Interface mutations in a minibinder against an HD-GYP domain protein

The starting design is a helical minibinder of 67 residues that lays its second and third helices, and the loops beside them, against an HD-GYP domain-containing protein from Acetobacterium wieringae.

Target sequence: MYRKKLLEYKSFHSAVMASIKTTLFEKSNETEAHAERMADLAKQLGRVLGLDQEELVALELVATLHDIGKISIDSKLLKKNTPLTEAEWAEIKKHPEVGYRIAQTVPELRKIAEYILCHHERWDGNGYPQGLKGVEIPLLARILAIVDAYDAMTQNRSYRPAMAEREAIAELQRHAGSQFDPDLVMVFIHEVIEKNSNIVESSADA

Starting design: MKIEELLKKLIKYADPGSEGNEQLQILLEKYAKGEISKEEAEKSIIYIVEFQGNKKIKEILEKYLKQ

The two are predicted to dock like this:
């Protein structure tokens, strides 16, 4: 009896979480494929850094849901292909804080709320919303920033074709120490990007 | 420096993969097609540069505005 009620409770929470994800992806033009690639790359980096299983689960959740605060933004604004006004930029800039508040109210998301809040912080302290600098930025948020930029560079976009891997690596290196944690960039390049390329080369040799 | 040259330079140095970089590329396309004015483009550039917090593109914009 009580075990069935517990399973029904967990099933209800899973359905709510799925609904949140669906709503976010439909509003923002963000795709499940993008979220899956980000989660995969972020977990690869996390494993190299020695993150435990709870941290890897958190990393997958934040890779999927970091933009959850955009649920509160008009879909027309998020899908706009014309220049944004000052008011529209200010509205978009709020999404880390809105996402933080949403995550704080959902038990399954409370553990990632801080990473949602910080995912637009910059290593040099010129990011938002708090202006955190360096290691003041949570590790999972620093990981997410690198992986998100890499995925965005290496996928086709309506305004630009995908960058080659070498070009994307050069961009990560150029922004190491300003936008990105420079040590994490080096680890990501050598232990994730280049290791994935070497696996493909080894398979071709077979 | 002309506004098209400014936009190309900002795109080069803006945070890669960011919403701001995307908006700069949209601005360049729209301006080149005559769909927005120089004044509209300059206003949008200022907002994008302030939003991103990237020191390099802030310096580039400041030099442009001084000319």
């Amino acid at each position: 009896m009580y075990r069935k009620k517990l399973l029904e409770y967990k099933s209800f929470h899973s359905a709510v979480m799925a609904s949140i994800k669906t709503t976010l992806f439909e509003k923002s033009n963000e795709t499940e494929a993008h979220a899956e690639r980000m989660a995969d790359l972020a977990k690869q980096l996390g494993r190299v850094l020695g993150l435990d299983q709870e941290e890897l689960v958190a990393l997958e959740l934040v890779a999927t849901l970091h933009d959850i605060g955009k649920i509160s933004i008009d879909s027309k604004l998020l899908k706009k292909n014309t220049p944004l006004t000052e008011a529209e930029w200010a509205e978009i800039k709020k999404h880390p804080e809105v996402g933080y508040r949403i995550a704080q109210t959902v038990p399954e998301l409370r553990k990632i709320a801080e990473y949602i809040l910080c995912h637009h912080e910059r290593w040099d302290g010129n990011g938002y919303p708090q202006g955190l600098k360096g290691v003041e930025i949570p590790l999972l948020a620093r990981i997410l920033a690198i992986v998100d930029a890499y995925d965005a560079m290496t996928q086709n976009r309506s305004y630009r074709p995908a960058m080659a891997e070498r070009e994307a690596i050069a961009e990560l290196q150029r922004h190491a120490g300003s936008q990105f944690d420079p040590d994490l960039v080096m680890v990501f390049i050598h232990e994730v990007i280049e290791k994935n390329s070497n696996i493909v080369e080894s398979s071709a040799d077979a | 420096m002309k506004i098209e040259e400014l936009l190309k330079k900002l795109i080069k140095y803006a945070d890669p993969g960011s919403e701001g970089n995307e908006q700069l590329q949209i601005l360049l396309e729209k301006y080149a097609k005559g769909e927005i004015s120089k004044e509209e483009a300059e206003k949008s550039i200022i907002y994008i540069v302030e939003f991103q917090g990237n020191k390099k593109i802030k310096e580039i914009l400041e030099k442009y505005l001084k000319q």

The binder's D15 and E19 form salt bridges with the target's R122 and K70, respectively. Binder helix 2 runs past target Y159 and the T82–L84 loop, while helix 3 covers target W89. Throughout, residues numbered 70 or above are the target's, and lower numbers are the binder's. All structures and binding effects here are computed, not measured. Each mutant is made from, and compared with, the running best, initially the starting design.

1. The first mutant changes K to Q at position 30, which grazes target N81 and T82, and F to V at position 51, whose ring in helix 3 meets W89, K93 and Y128. Predicted affinity decreases, and both mutations are dropped. Q30 stays peripheral, while V51 keeps W89 and makes a backbone hydrogen bond to K93 but loses Y128. The short valine may cover this patch too poorly.

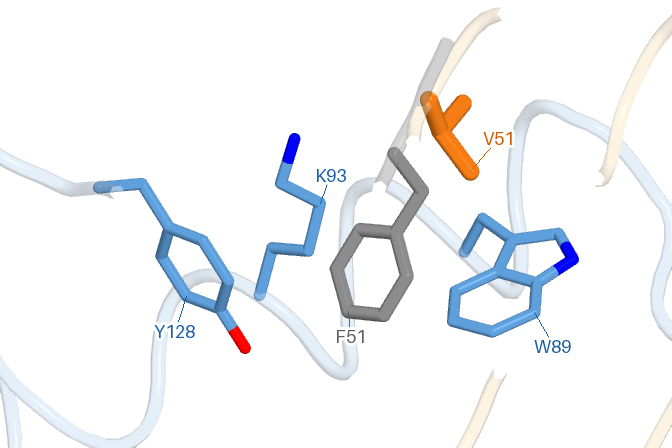
F51V beside target W89, K93 and Y128, with the old side chain gray, the new one orange and target residues blue. Each close-up shows one of several predicted models, with close polar atoms joined by dashes; a bond that most other predictions lack is treated as absent in the text.

2. D to S at position 15 alters the loop residue paired with target R122, and Y to S at position 47 removes a ring lying against T85 and E86. Predicted binding is far weaker, so the starting design stands. No reliable pose emerges. Loss of the salt bridge is a plausible cause, though the two effects cannot be separated.

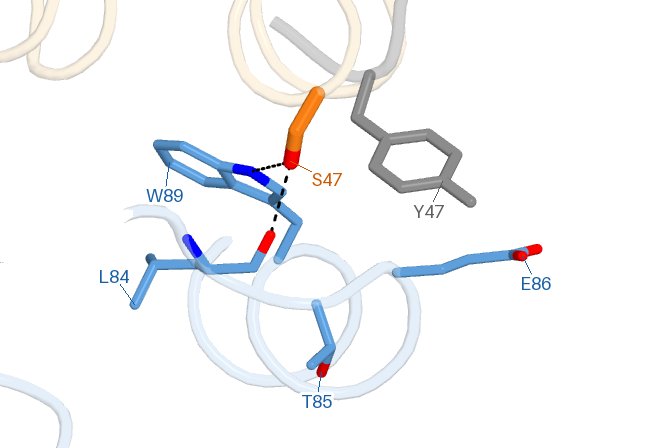
Y47S with target L84, T85, E86 and W89.

3. I to Y at position 26, in helix 2 against target T82, accompanies G to E at position 53, whose loop backbone hydrogen-bonds to R122. The pair is expected to hurt greatly and is discarded. The binder cannot be placed with confidence, so contacts offer no explanation, although either larger side chain might crowd the interface.

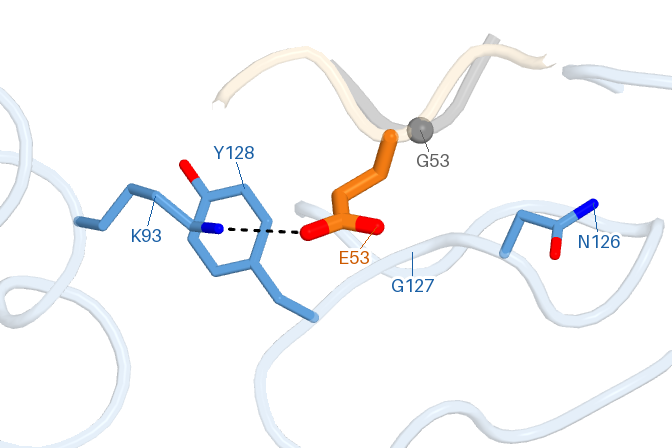
G53E near target K93, N126, G127 and Y128.

4. Both Y to Q at position 47 and F to Q at position 51 replace rings, which together span target T85, E86, W89, K93 and Y128. The change is predicted to be neutral and is not kept. Q47 makes only glancing contact, but Q51 rests on W89 and hydrogen-bonds to K93. New hydrogen bonds here and elsewhere may offset the lost packing.

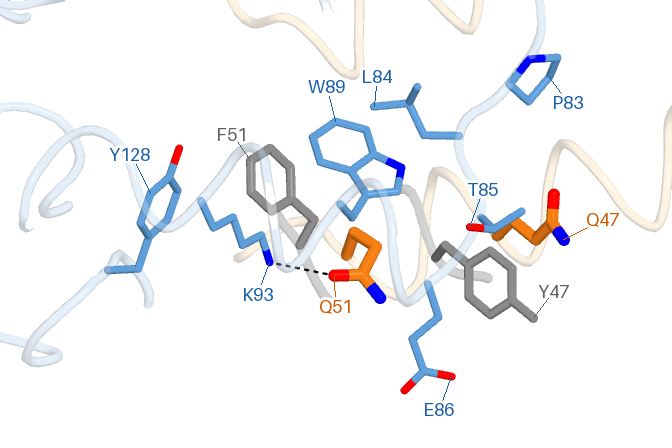
F51Q and Y47Q with target T85, E86, W89, K93 and Y128.

5. S to Y at position 44 enlarges a helix 3 residue that scarcely reaches target P83 and L84, while K to P at position 55 alters a helix 4 residue without a lasting contact. Predicted affinity increases, and this mutant becomes the running best. Y44 lies against P83 and L84, P55 meets N126, and binder Q23 gains a hydrogen bond to the T82 backbone. Fuller coverage of this target loop probably contributes, though neither mutation is tested alone.

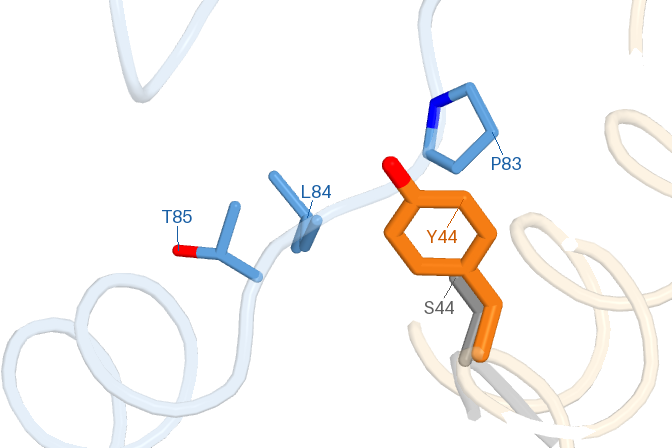
S44Y beside target P83, L84 and T85.

6. D to E at position 15 lengthens the partner of target R122, and E to W at position 22 puts a large ring where helix 2 touches Y159. This mutant is expected to be a much weaker binder and is set aside. Its pose is uncertain. The salt bridge may need aspartate's shorter reach, or tryptophan may not fit.

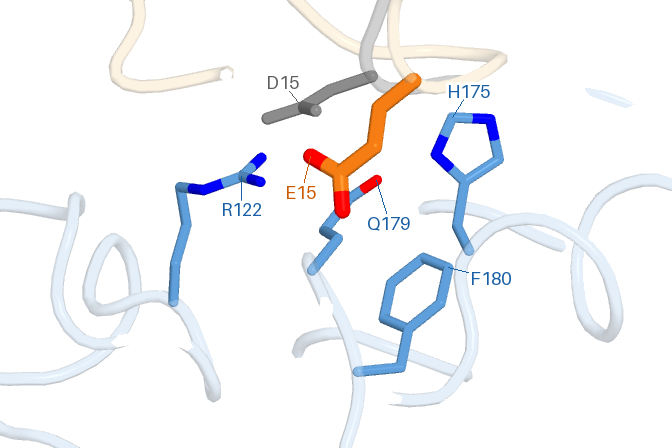
D15E, laid onto the earlier design's pose, with target R122, H175, Q179 and F180.

7. Y to R at position 47, over target T85 and E86, comes with N to S at position 54, a loop residue resting against R122. The combination is predicted to be strongly deleterious and is rejected. R47 merely brushes P83 and L84, S54 hardly reaches R122, and binder Y44 loses L84. Loosening at several sites together may explain the decline.

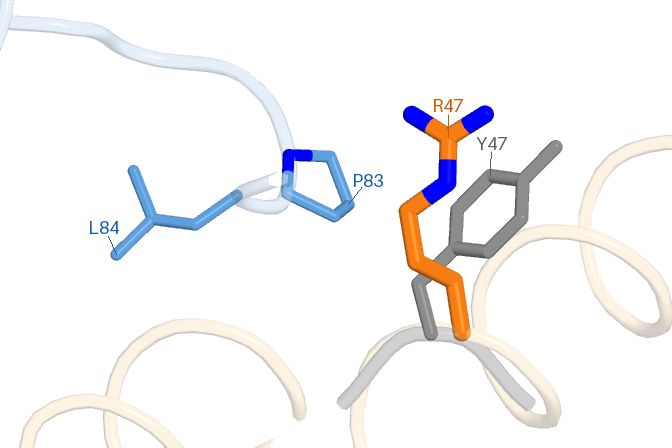
Y47R near target P83 and L84, with the old binder laid onto the new pose.

8. In helix 2, N to L at position 21 replaces a residue with no stable target contact, and Q to H at position 25 replaces one leaning on target Y159. Predicted binding is stronger, and both mutations enter the running best. H25 keeps the Y159 contact, L21 skims the same ring, and binder P16 gains Q179. A less polar setting may suit the tyrosine, but the contacts change too little to establish why.

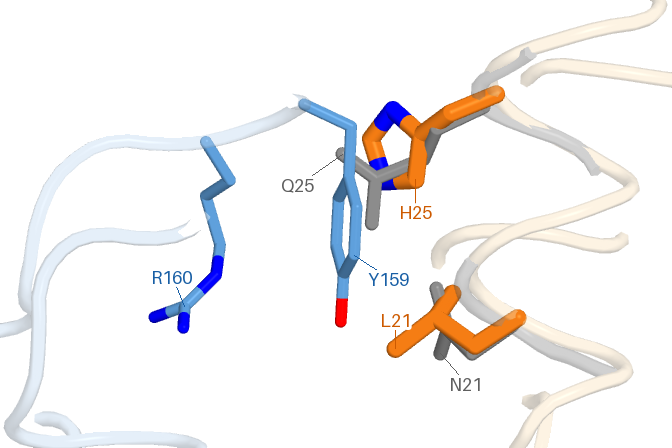
Q25H and N21L beside target Y159 and R160.

9. A to L at position 14 enlarges a loop residue at the fringe of target H175, and L to A at position 27 trims a helix 2 contact with P83. Together they are expected to hurt, and neither is retained. L14 remains marginal, A27 loses P83, and binder Q23 and Y44 lose contacts with the same loop. Nonpolar bulk at position 27 probably supports this patch.

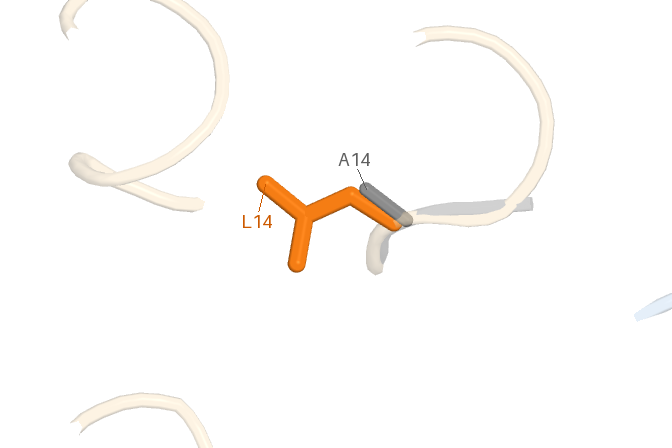
A14L, with no target residue close enough to be drawn.

10. K to N at position 12 removes a positive charge in helix 1 near target R174, and E to L at position 22 changes a neighbor of Y159. Predicted affinity is essentially unchanged, and the running best stays. N12 makes a backbone hydrogen bond to R174 and L22 still meets Y159, but binder E19 loses its salt bridge to K70. Gains and losses may cancel.

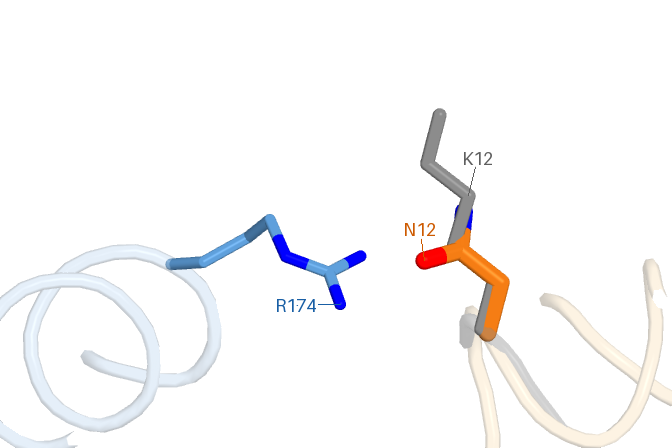
K12N beside target R174.

11. Y to I at position 44, against target P83 and L84, is paired with Y to R at position 47, against T85 and E86. The pair is predicted to be neutral and is not adopted. I44 keeps P83, while R47 contacts T85, E86 and W89 and hydrogen-bonds to the L84 backbone. Arginine can therefore fit, suggesting that mutant 7 suffers from N54S or from the different setting of R47.

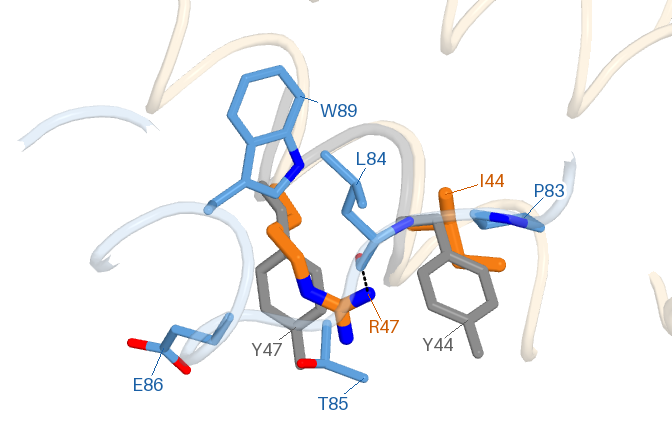
Y47R and Y44I with target P83, L84, T85, E86 and W89.

12. D to P at position 15 removes the charge facing target R122, and F to L at position 51 replaces the ring on W89, A90 and K93. Predicted affinity decreases sharply, and the mutant is dropped. No dependable pose is found. Proline cannot form the salt bridge and may distort the loop, although leucine could also contribute.

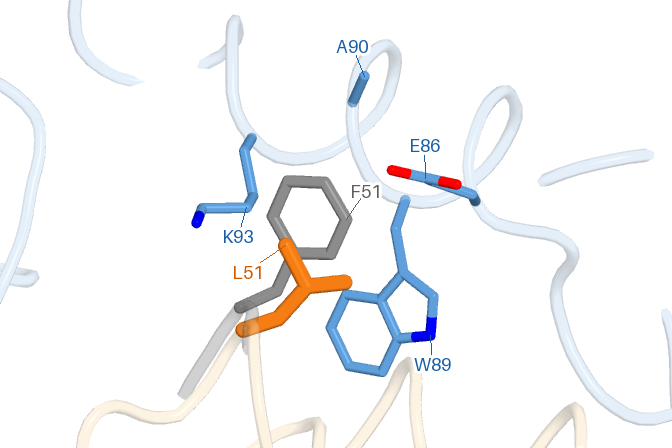
F51L with target E86, W89, A90 and K93.

13. K to S at position 12, near target R174, joins L to I at position 27, on P83. Predicted binding is about the same, and neither is carried forward. S12 forms a backbone hydrogen bond to R174 and I27 preserves the P83 contact that alanine loses. The repulsion between binder K12 and target R174 appears to cost little.

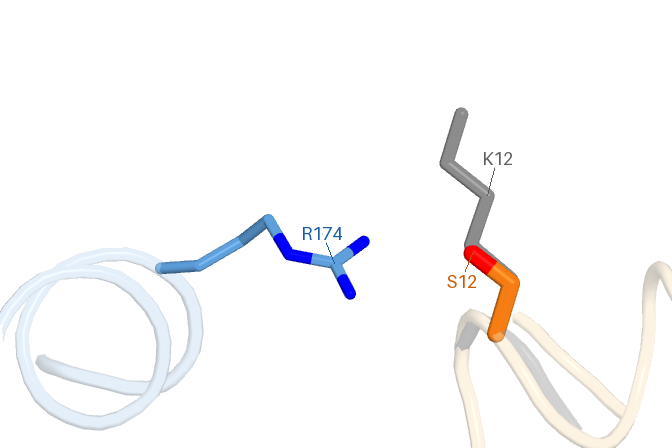
K12S beside target R174.

14. Y to L at position 47 changes the cover of target T85 and E86, and F to W at position 51 enlarges that of W89, A90 and K93. This mutant is expected to be an equivalent binder and does not replace the running best. Both residues keep their partners, and W51 adds a backbone hydrogen bond to K93. These sites seem to accept several shapes.

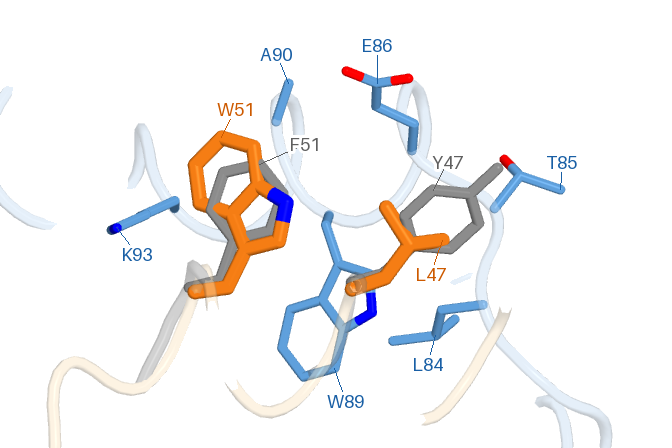
F51W and Y47L with target T85, E86, W89, A90 and K93.

15. Q to N at position 23 shortens the helix 2 amide bonded to the backbone of target T82 and L84, while F to Y at position 51 adds a hydroxyl to the ring on W89. The effect is predicted to be neutral, leaving the running best in place. N23 retains the L84 bond, and Y51 keeps W89 and K93 but not A90. The T82 bond appears dispensable.

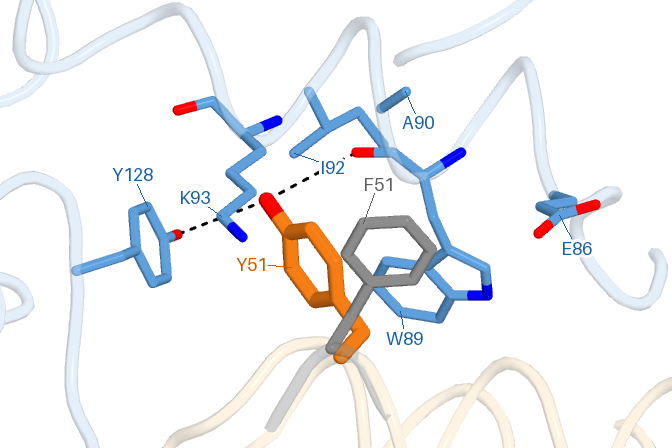
F51Y among target W89, A90, I92, K93 and Y128.

16. E to Y at position 19 replaces the helix 2 partner of target K70, and I to Q at position 48 makes a helix 3 contact with W89 polar. Predicted binding is weaker, and both are discarded. Y19 lies against L84, W89 and I92 without a salt bridge, and Q48 still meets W89. Since mutant 10 tolerates losing that bridge, tyrosine's bulk or glutamine's polarity may matter as well.

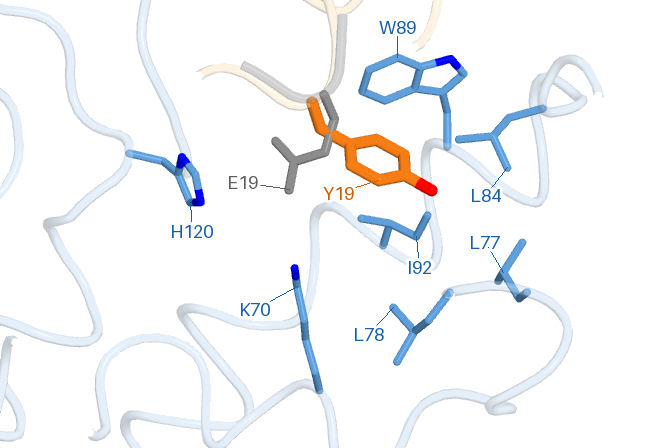
E19Y among target K70, L84, W89 and I92.

17. Y to T at position 13, in helix 1 at the edge of target R174 and H175, accompanies D to I at position 15, the partner of R122. The pair is predicted to be highly deleterious and is not kept. T13 stays peripheral, while I15 contacts H175, Q179 and F180, and binder P16 loses H175 and Q179. Nonpolar packing seems a poor substitute for the charge pair.

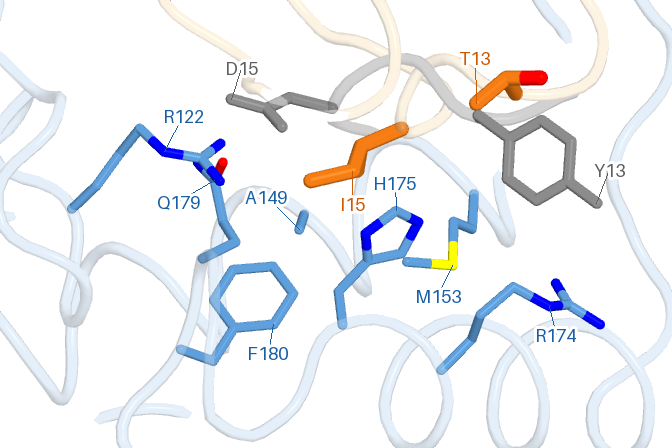
D15I and Y13T with target R122, R174, H175, Q179 and F180.

18. K to Q at position 12, near target R174, is combined with D to F at position 15, which touches R122 and Q179. Predicted affinity decreases steeply, and the running best is retained. Q12 makes a backbone hydrogen bond to R174, and F15 meets A149, Q179 and F180 as binder P16 loses the latter two. Because other polar residues are tolerated at position 12, replacing the aspartate is the likelier cause.

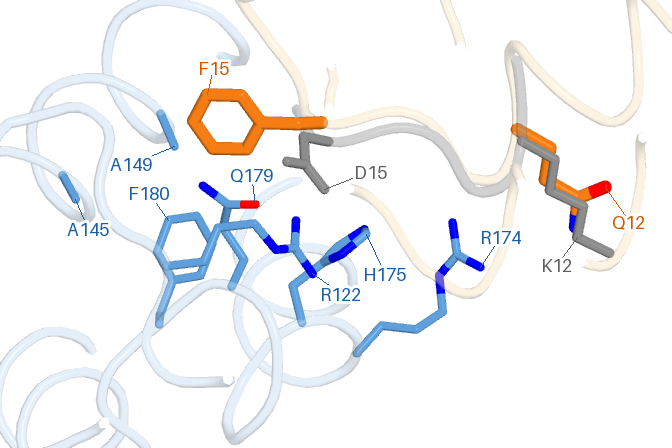
D15F and K12Q with target R122, A149, R174, Q179 and F180.

The best design overall is mutant 8, which carries N21L, Q25H, S44Y and K55P. It is expected to be a much stronger binder than the starting design, and its interface is predicted with confidence.

Final design: MKIEELLKKLIKYADPGSEGLEQLHILLEKYAKGEISKEEAEKYIIYIVEFQGNPKIKEILEKYLKQ

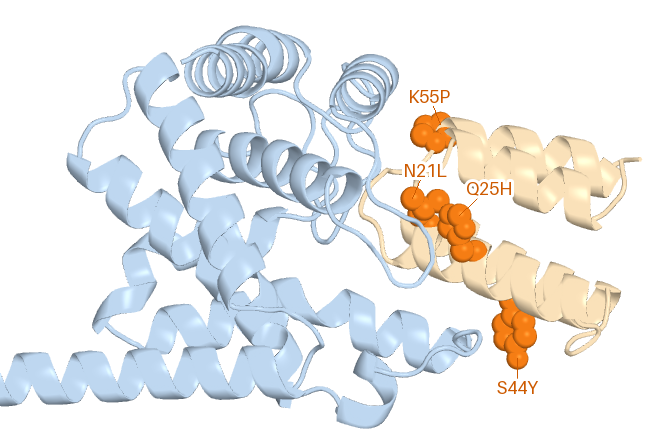
The final complex, with the target pale blue, the binder pale orange and side chains that differ from the start as orange spheres.

The predictions most consistently favor aspartate at binder position 15, paired with target R122, beside P16 resting on target M153, H175, Q179 and F180. Every mutant replacing it, even with glutamate, fares far worse, although each carries a second mutation. Along the target's T82–L84 loop, they favor an amide at position 23, an aliphatic residue at 27, and tyrosine or isoleucine at 44. Y44 is favored jointly with P55, as are L21 and H25 together beside target Y159.

Around target K70 and W89, the predictions support keeping E19 and I48, whereas positions 47 and 51 accept several medium or large side chains, polar ones included. They argue against losing D15 and, less certainly because the mutations are paired, against small side chains at 27, 47, 51 or 54 and against combining tyrosine at 26 with glutamate at 53.